# Fitting an antibody to L-rhamnose mutarotase

The surface this antibody Fv covers on bacterial L-rhamnose mutarotase is mostly loop, bordered by helical residues and a little strand. It mixes hydrophobic side chains with polar and charged ones.

Target sequence: MLRKAFVMSVFPDSHDEYQRRHNPIWPELAEVLKNHGAHHYSIFLDKQRNLLFGYVEVESEARWEAIAQTDVCQRWWKHMGDVMPSNPDNSPISDALDPVFYLD

Starting antibody: VH: QVQLVQSGAEVKKPGSSVKVSCKASGGTSSKYIISWVRQAPGQGLEYLGWIVVKHDYAKYNEKFKGRVTITADKSTSTAYMELSSLRSEDTAVYYCARQPDYNSDDEEEGYYWGQGTMVTVSS VL: DVVMTQSPLSLPVTLGQPASISCRSSQSLLGYNGISYLYWFQQRPGQSPRRLIYKVSNRDSGVPDRFSGSGSGTDFTLKISRVEAEDVGVYYCMQMRKTPATFGQGTKLEIK

The predicted pose of the binder on its target:
């Protein structure tokens, strides 16, 4: 499995709502994530900096990237647009993080 | 129809601060961004930062982080840009602009600019 | 940040002749929804900028049809089919695919 980490932001007034919407996420979105080989998907909030740190293990880079093309993912992104900064195509403003340590 | 009206020209000394206002009229939606762009004499456009007015969330060009503060007052539909520790290189026309909404069907929405505010920094 | 590079930076044109301005981005402007977020602005002497073209090829209201935009991915073009005296000014491309929005250097169009 490939390990991916990334950082996003949440609006300062939207911490609780962000968490509420992910507990649970849409069943259809959960299904799309699982069907595209995503595992151990966690998101952590830094409340002081309004940052969201995502971690996910994926079976394939190509299958992970294909999630962005799905109707479900694009509808989820539009749904999340009022709680987090996003690009004009509704995708989250996000930066990939480099791995610096791993212990088996 | 959206109109953006900025505060008047300012002459400032090096080391001081300037605060430019940008008042929107036309009763726009709550999902808009006010951006700040400057243009030094004879130069191109340079982006300073933006604010999501509804959420009081500002993001800055790294070049200006630490010197620029962008705020908004929702009750008066007015955004502000404050630039501190002014240098002669900060002499420019400062524009506010309304960017398309993140979630809009944005092909119809306008991209509106204020009239500009000349800020001159000289001894 | 996405770097936007325009060419030429200076464009002298004879009245009635065509003009073409190139804009290249350091990364793709194609969104996940299949839309490219590339915009063209005109700044006439002494005026605020004005949007001409949004999302590559769509003219804003009131923009003459002699202006057209094209391109994909990282390479974009603004064309003026017949330059008129009122077209004098500086033209900027801008991307909105990634925050922060960024501008090209500008192309100064002049009548020679």
């Amino acid at each position: 499995m490939l390990r991916k980490a990334f950082v996003m932001s949440v609006f300062p007034d939207s911490h609780d709502e962000y968490q509420r919407r992910h507990n649970p996420i849409w069943p259809e979105l959960a299904e799309v994530l699982k069907n595209h080989g995503a595992h151990h998907y966690s998101i952590f909030l830094d409340k002081q900096r309004n940052l969201l740190f995502g971690y996910v293990e994926v079976e394939s880079e190509a299958r992970w990237e294909a999630i962005a093309q799905t109707d479900v993912c694009q509808r989820w992104w539009k749904h999340m647009g009022d709680v987090m900064p996003s690009n004009p195509d509704n995708s989250p403003i996000s930066d990939a993080l480099d791995p610096v340590f791993y212990l088996d | 129809q959206v109109q953006l009206v900025q505060s008047g020209a300012e002459v400032k000394k090096p080391g001081s601060s300037v605060k430019v206002s940008c008042k929107a009229s036309g009763g726009t939606s709550s999902k808009y961004i006010i951006s700040w762009v400057r243009q030094a004499p004879g130069q191109g456009l340079e982006y300073l930062g933006w604010i999501v007015v509804k959420h009081d969330y500002a993001k800055y060009n790294e070049k200006f982080k630490g010197r620029v503060t962008i705020t908004a007052d929702k009750s008066t539909s007015t955004a502000y840009m404050e630039l501190s520790s002014l240098r002669s290189e900060d002499t420019a026309v400062y524009y506010c602009a309304r960017q398309p909404d993140y979630n809009s069907d944005d092909e119809e929405e306008g991209y509106y600019w204020g009239q500009g505010t000349m800020v001159t920094v000289s001894s | 940040d996405v770097v936007m590079t325009q060419s030429p930076l200076s464009l002298p044109v004879t009245l009635g002749q065509p003009a073409s301005i190139s804009c290249r981005s350091s990364q793709s402007l194609l969104g996940y929804n299949g839309i490219s977020y590339l915009y063209w602005f005109q700044q006439r002497p002494g005026q605020s900028p004005r949007r001409l073209i949004y999302k590559v090829s769509n003219r804003d209201s009131g923009v003459p049809d002699r202006f057209s935009g094209s391109g994909s991915g990282t390479d974009f073009t603004l064309k003026i089919s017949r330059v008129e005296a009122e077209d004098v000014g500086v033209y900027y491309c801008m991307q909105m695919r990634k925050t922060p929005a960024t501008f090209g250097q500008g192309t100064k169009l002049e009548i020679k």

All structures and outcomes here are computed predictions, and none comes from an experiment. Residues are numbered sequentially along each chain. Each step alters the current lead, initially the starting antibody.

## Step 1

What follows from heavy-chain K to H at position 54 and H to Y at 55, with light-chain T to V at 99?

Prediction: Computed binding goes down, and the swaps are dropped. Heavy-chain Y55 still touches target F11 and hydrogen-bonds to the target D82 backbone, but loses histidine's bond to target D13. That may outweigh light-chain V99's closer contact with target I93. Heavy-chain position 54 makes no steady contact either way.

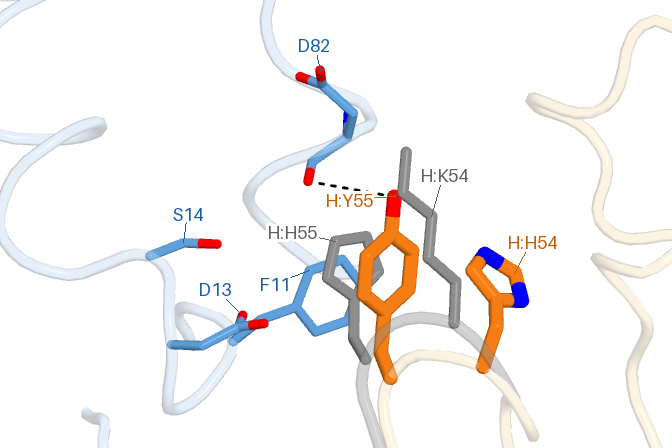
Heavy-chain H to Y at 55 and K to H at 54 near target F11, D13 and D82, with old side chains gray, new ones orange and target residues blue. These views use one predicted model apiece and draw its polar contacts as dashes; some don't hold up in repeat predictions, and the text doesn't count them.

## Step 2

How does heavy-chain Y to K at position 102 fare with light-chain Y to T at 32 and N to L at 33?

Prediction: The variant ranks lower and is set aside. Light-chain Y32 lies against target A68, W77 and S91, and threonine reaches only W77 of these. Its hydrogen bonds to target Q69 and D89 apparently cannot replace the ring, even with heavy-chain K102 reaching target N87 and light-chain L33 reaching target Q74.

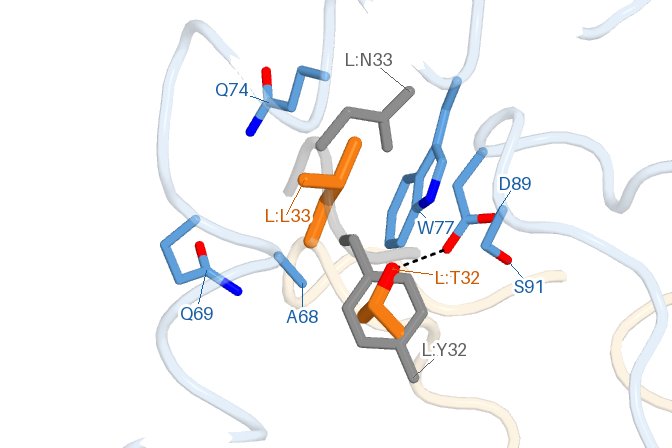
Light-chain Y to T at 32 and N to L at 33 beside target A68, Q74, W77 and D89.

## Step 3

What comes of heavy-chain V to L at position 52 and Y to W at 102, plus light-chain M to Q at 96?

Prediction: Computed binding goes up, making this the current lead. The longer heavy-chain L52 reaches target F11. Where tyrosine rested on target S86, heavy-chain W102 hydrogen-bonds to that residue's backbone and covers target N87 and P88. Tryptophan's broad ring and NH donor plausibly suit this loop, though no swap is isolated. Light-chain position 96 still only grazes target P88, and heavy-chain H55 loses both hydrogen bonds.

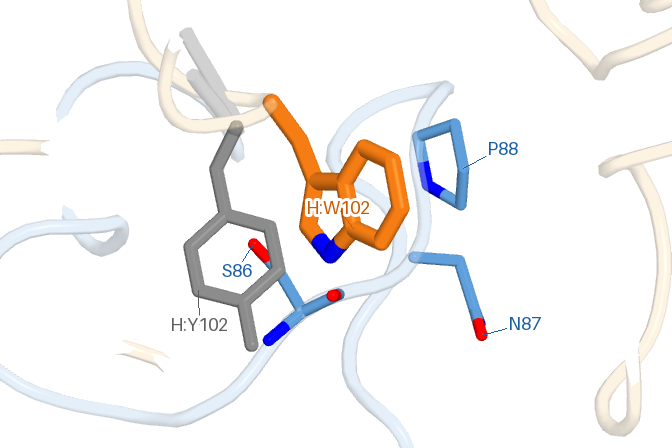
Heavy-chain Y to W at 102 with target S86, N87 and P88.

## Step 4

Do light-chain L to V at positions 29 and 30 and T to S at 99 matter?

Prediction: This design ranks higher and becomes the current lead. None of these positions touches the target steadily, before or after. Heavy-chain K59 newly meets target I93, which may reflect a small repositioning, but the contacts offer no direct explanation.

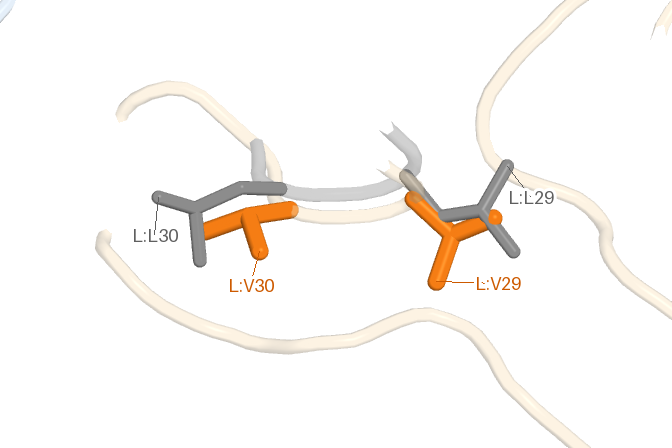
Light-chain L to V at 29 and 30, with no target residue near enough to draw.

## Step 5

What happens with heavy-chain Y to I at position 57 and light-chain Y to K at 32 and Y to I at 37?

Prediction: Computed binding goes down sharply, so the tyrosines stay. Heavy-chain I57 loses target I93, light-chain K32 loses target A68 and S91, and light-chain I37 lacks the hydroxyl that bonded to the target P88 backbone. Heavy-chain W102's hydrogen bond and light-chain R97's salt bridge to target D89 also vanish. New contacts from light-chain N33 seem insufficient compensation.

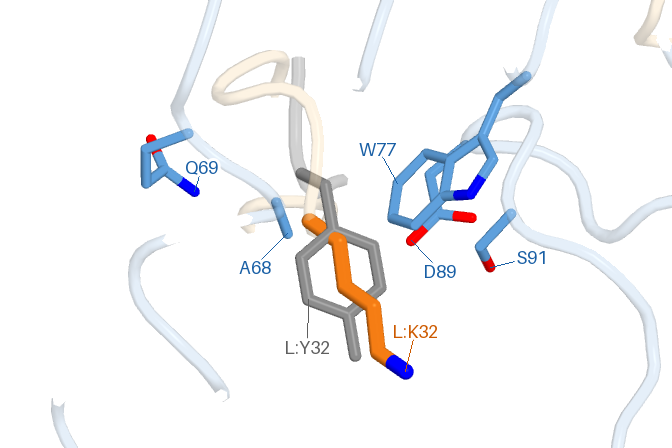
Light-chain Y to K at 32 among target A68, W77, D89 and S91.

## Step 6

Where does a design rank with heavy-chain Y to I at position 57 and W to I at 102, plus light-chain N to H at 33?

Prediction: Far lower, and the current lead stands. The variant cannot be placed reliably, so its contacts are unknown. The two removed rings covered target F11, P85, I93, N87 and P88, and isoleucines may be too small to replace them.

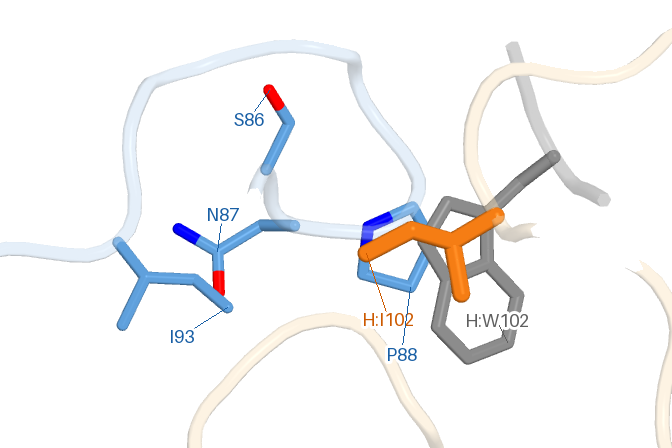
Heavy-chain W to I at 102 with target S86, N87, P88 and I93.

## Step 7

What is the effect of heavy-chain N to Q at position 103 and S to Q at 104, with light-chain G to H at 31?

Prediction: Computed binding falls steeply, and nothing is kept. No dependable binding geometry emerges. Heavy-chain N103 had hydrogen-bonded to target K78, S86 and N90, a network that a longer amide might disrupt. The other two positions made only glancing contact, though added bulk there could also interfere.

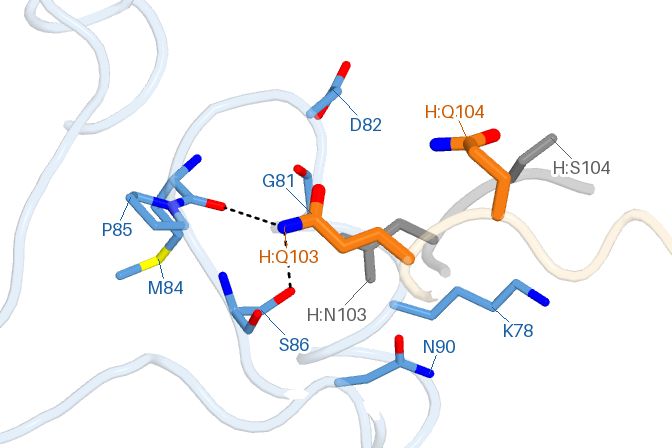
Heavy-chain N to Q at 103 and S to Q at 104 near target K78, G81, S86 and N90.

## Step 8

How do heavy-chain H to A at position 55 and light-chain Y to F at 32 and R to E at 97 perform?

Prediction: They rank far lower and are discarded. Light-chain R97 paired with target D89, whereas glutamate puts a negative charge beside that acid. Repulsion is the likeliest cause, since light-chain F32 preserves tyrosine's contacts and heavy-chain A55 still touches target F11.

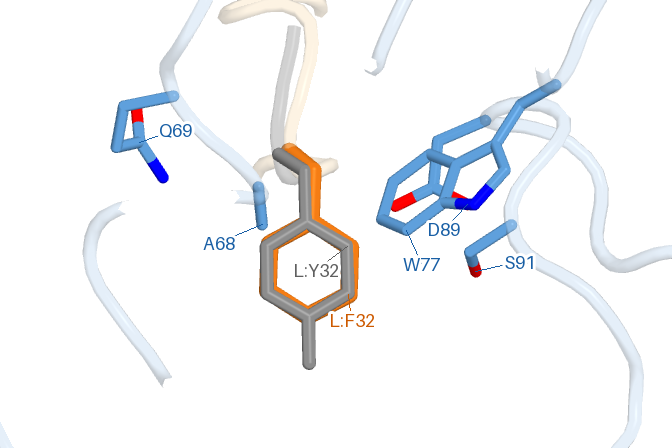
Light-chain Y to F at 32 beside target A68, W77, D89 and S91.

## Step 9

What if the light chain takes Y to M at position 32, N to Y at 33 and Y to V at 37?

Prediction: Computed binding goes far down, leaving the current lead in place. Light-chain M32 gives up target A68, Q74 and S91, while light-chain V37 loses target D89 and the bond to the target P88 backbone. Light-chain Y33 engages target Q74, but a ring there apparently cannot offset those losses.

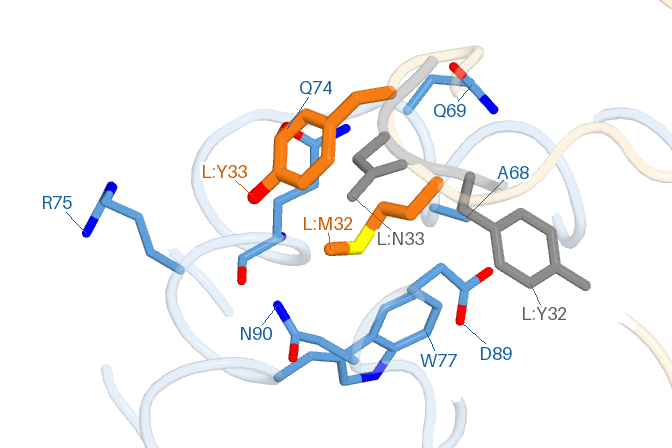
Light-chain Y to M at 32 and N to Y at 33 with target A68, Q74, W77 and D89.

## Step 10

What results from heavy-chain L to A at position 52, W to Y at 102 and G to T at 110?

Prediction: The design ranks lower and is not carried forward. Heavy-chain A52 falls short of target F11. Heavy-chain Y102 still covers target N87 and P88 but misses the bond to the target S86 backbone. As heavy-chain position 110 has no steady contact, those two losses probably matter most.

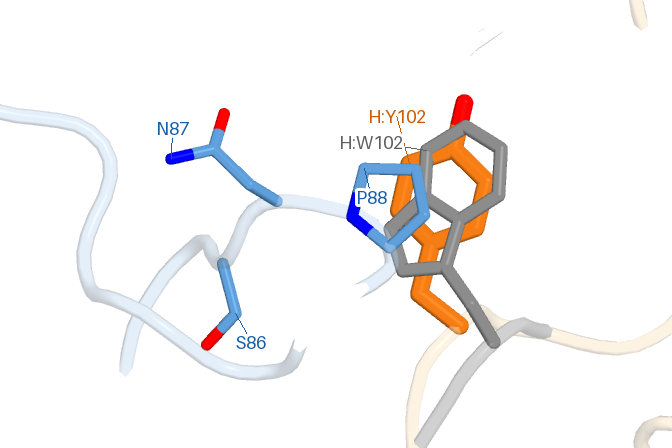
Heavy-chain W to Y at 102 beside target S86, N87 and P88.

## Step 11

How does the antibody respond to heavy-chain H to A at position 55 with light-chain Y to K at 37 and R to K at 97?

Prediction: Computed binding drops greatly, and the swaps are rejected. The variant's placement is uncertain. Light-chain Y37 and R97 had held target P88 and D89, and flexible lysines may not reproduce that fit despite a suitable charge. Removing the heavy-chain H55 ring from target F11 could contribute.

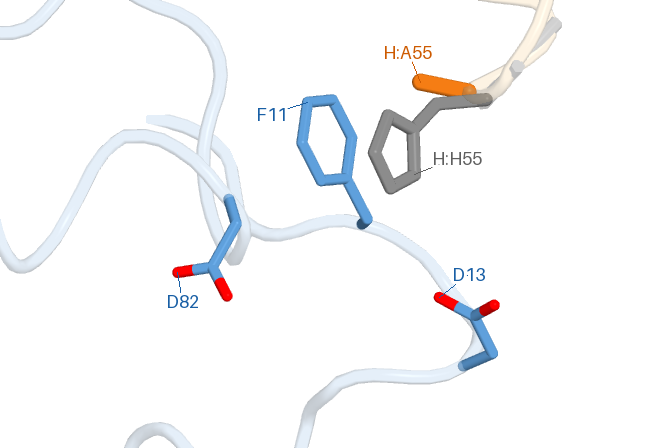
Heavy-chain H to A at 55, overlaid on the earlier design's pose, near target F11, D13 and D82.

## Step 12

What about heavy-chain W to M at position 50 and Y to L at 57, with light-chain Y to V at 32?

Prediction: This ranks far below the current lead, which stays. No trustworthy arrangement is found. All three swaps remove rings, which together touched target I93, F11, P85, A68, W77 and S91, so lost packing is a reasonable guess.

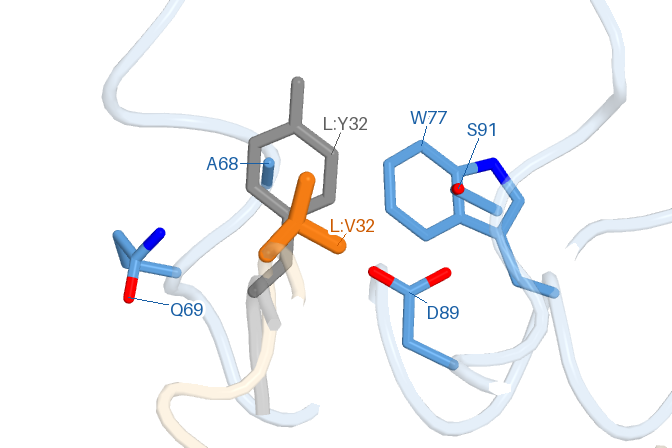
Light-chain Y to V at 32 with target A68, W77, D89 and S91.

## Step 13

What do heavy-chain D to G at position 56 and E to D at 107 do alongside light-chain P to L at 100?

Prediction: Computed binding goes up, and all three enter the current lead. None of these positions contacts the target steadily in either form. Light-chain S99 gains a backbone hydrogen bond to target N87, while light-chain R97 loses its salt bridge to target D89. Adding glycine and removing proline may let the loops settle differently.

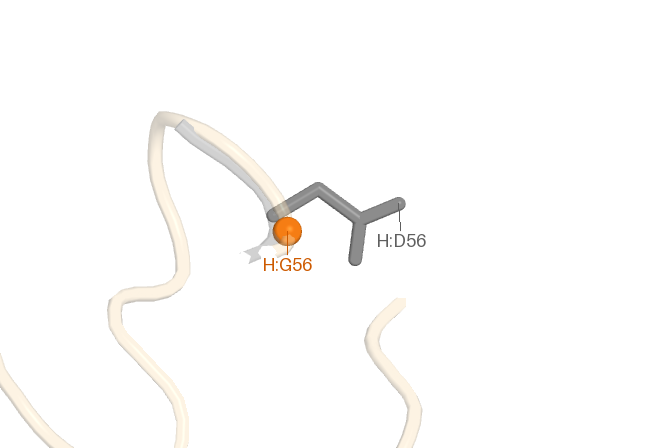
Heavy-chain D to G at 56, with no target residue close enough to show.

## Step 14

How do heavy-chain H to A at position 55, Y to V at 57 and S to F at 104 compare?

Prediction: They rank lower and are left behind. Heavy-chain A55 and V57 both touch target F11, V57 retains target P85, and heavy-chain F104 meets target D82. However, heavy-chain N103 loses its bonds to target K78 and N90, perhaps displaced by its bulky new neighbour.

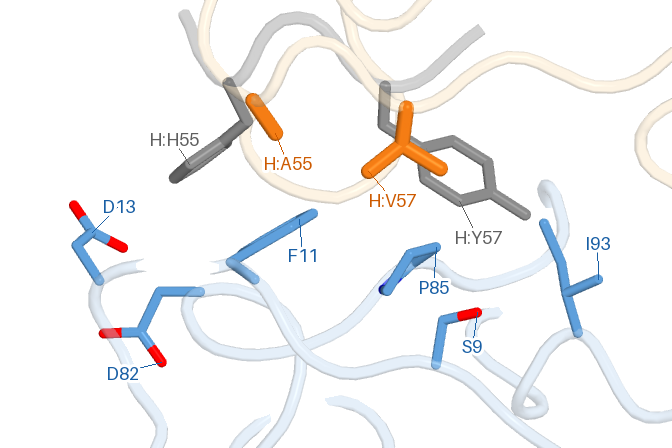
Heavy-chain Y to V at 57 and H to A at 55 near target F11, D82 and P85.

## Step 15

What follows heavy-chain D to Y at position 105 with light-chain Y to L at 32 and K to Q at 98?

Prediction: Computed binding goes down, so the current lead holds. Heavy-chain Y105 forfeits aspartate's salt bridge to target K78, and light-chain L32 loses target Q74 and S91. Light-chain position 98 remains peripheral, while light-chain S99 loses its bond to target N87. These costs appear to exceed the benefit of light-chain R97 pairing with target D89 again.

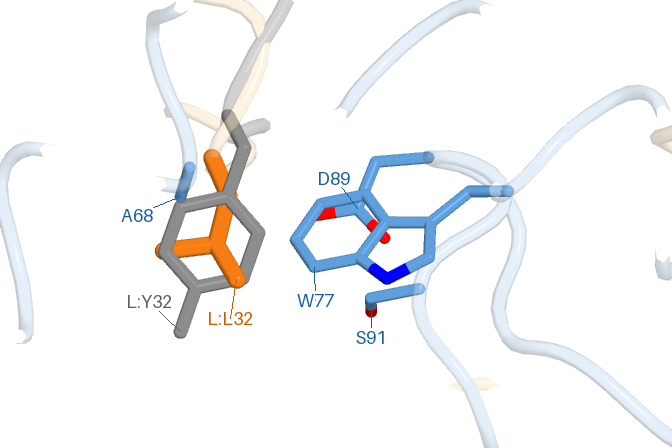
Light-chain Y to L at 32 among target A68, W77, D89 and S91.

## Step 16

Where do heavy-chain H to F at position 55 and Y to V at 57, plus light-chain Y to N at 37, leave the design?

Prediction: It ranks much lower and is dropped. Heavy-chain F55 and V57 keep target F11 and P85 covered, and some contacts form elsewhere. Light-chain N37, though, only brushes target P88, losing the backbone bond and its contact with target D89. That makes it the leading suspect.

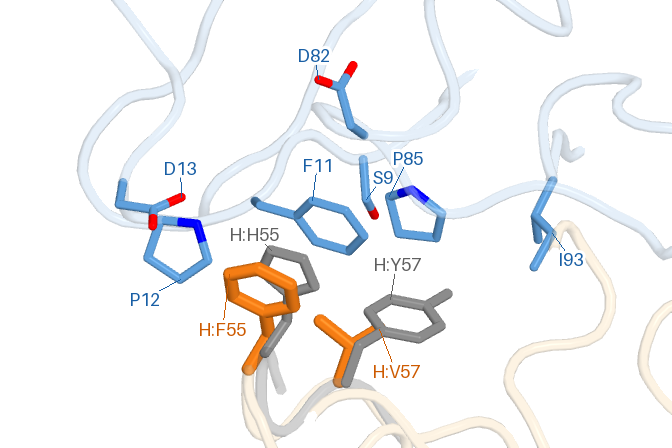
Heavy-chain Y to V at 57 and H to F at 55 beside target F11, P12 and P85.

## Step 17

What happens with heavy-chain N to S at position 103 and light-chain Y to W at 37 and K to S at 98?

Prediction: Computed binding goes down heavily, and the current lead is unchanged. Heavy-chain S103 keeps its backbone bond to target K78 but loses target G81 and N90. Light-chain W37 covers target P88 and D89 without tyrosine's hydrogen bond, and light-chain position 98 stays marginal. Precise polar contacts seem to matter alongside ring size.

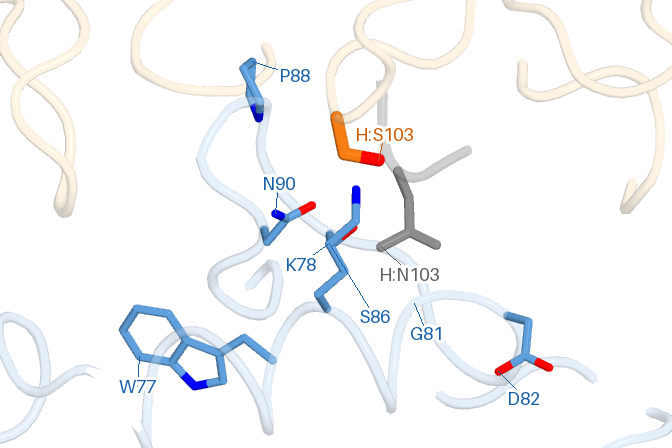
Heavy-chain N to S at 103 with target K78, G81 and N90.

## What this target wants

The best design comes from step 13 and carries the swaps of steps 3, 4 and 13. It ranks far above the start, with a confidently predicted interface.

Final antibody: VH: QVQLVQSGAEVKKPGSSVKVSCKASGGTSSKYIISWVRQAPGQGLEYLGWILVKHGYAKYNEKFKGRVTITADKSTSTAYMELSSLRSEDTAVYYCARQPDWNSDDDEEGYYWGQGTMVTVSS VL: DVVMTQSPLSLPVTLGQPASISCRSSQSVVGYNGISYLYWFQQRPGQSPRRLIYKVSNRDSGVPDRFSGSGSGTDFTLKISRVEAEDVGVYYCMQQRKSLATFGQGTKLEIK

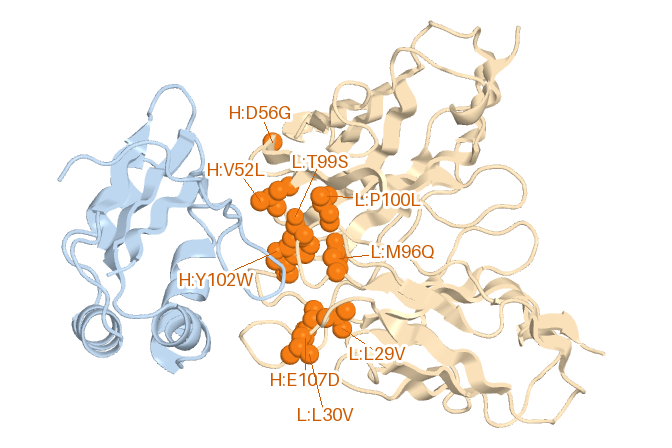
The final complex, with the target pale blue, the antibody pale orange and side chains that differ from the start as orange spheres.

The predictions favor aromatic residues that also make hydrogen bonds around the target loop from S86 to S91. Heavy-chain W102 bonds to the backbone of target S86 and N87, and light-chain Y37 to that of target P88. Light-chain Y32 spreads its ring across target A68, W77 and S91 while bonding through its own backbone.

Over target F11, P85 and I93, they favor side chains large enough to pack, supplied by heavy-chain W50, L52, H55, Y57 and K59. Near target K78, they favor a short amide at heavy-chain 103, which also reaches target N90, and an acid at heavy-chain 105.

They disfavor trading interface rings for smaller or flexible side chains, disturbing heavy-chain N103, and placing negative charge beside target D89, although a salt bridge to that residue appears dispensable. Loop positions without direct contact are also worth varying. Because every step combines swaps, these preferences for individual positions remain inferences.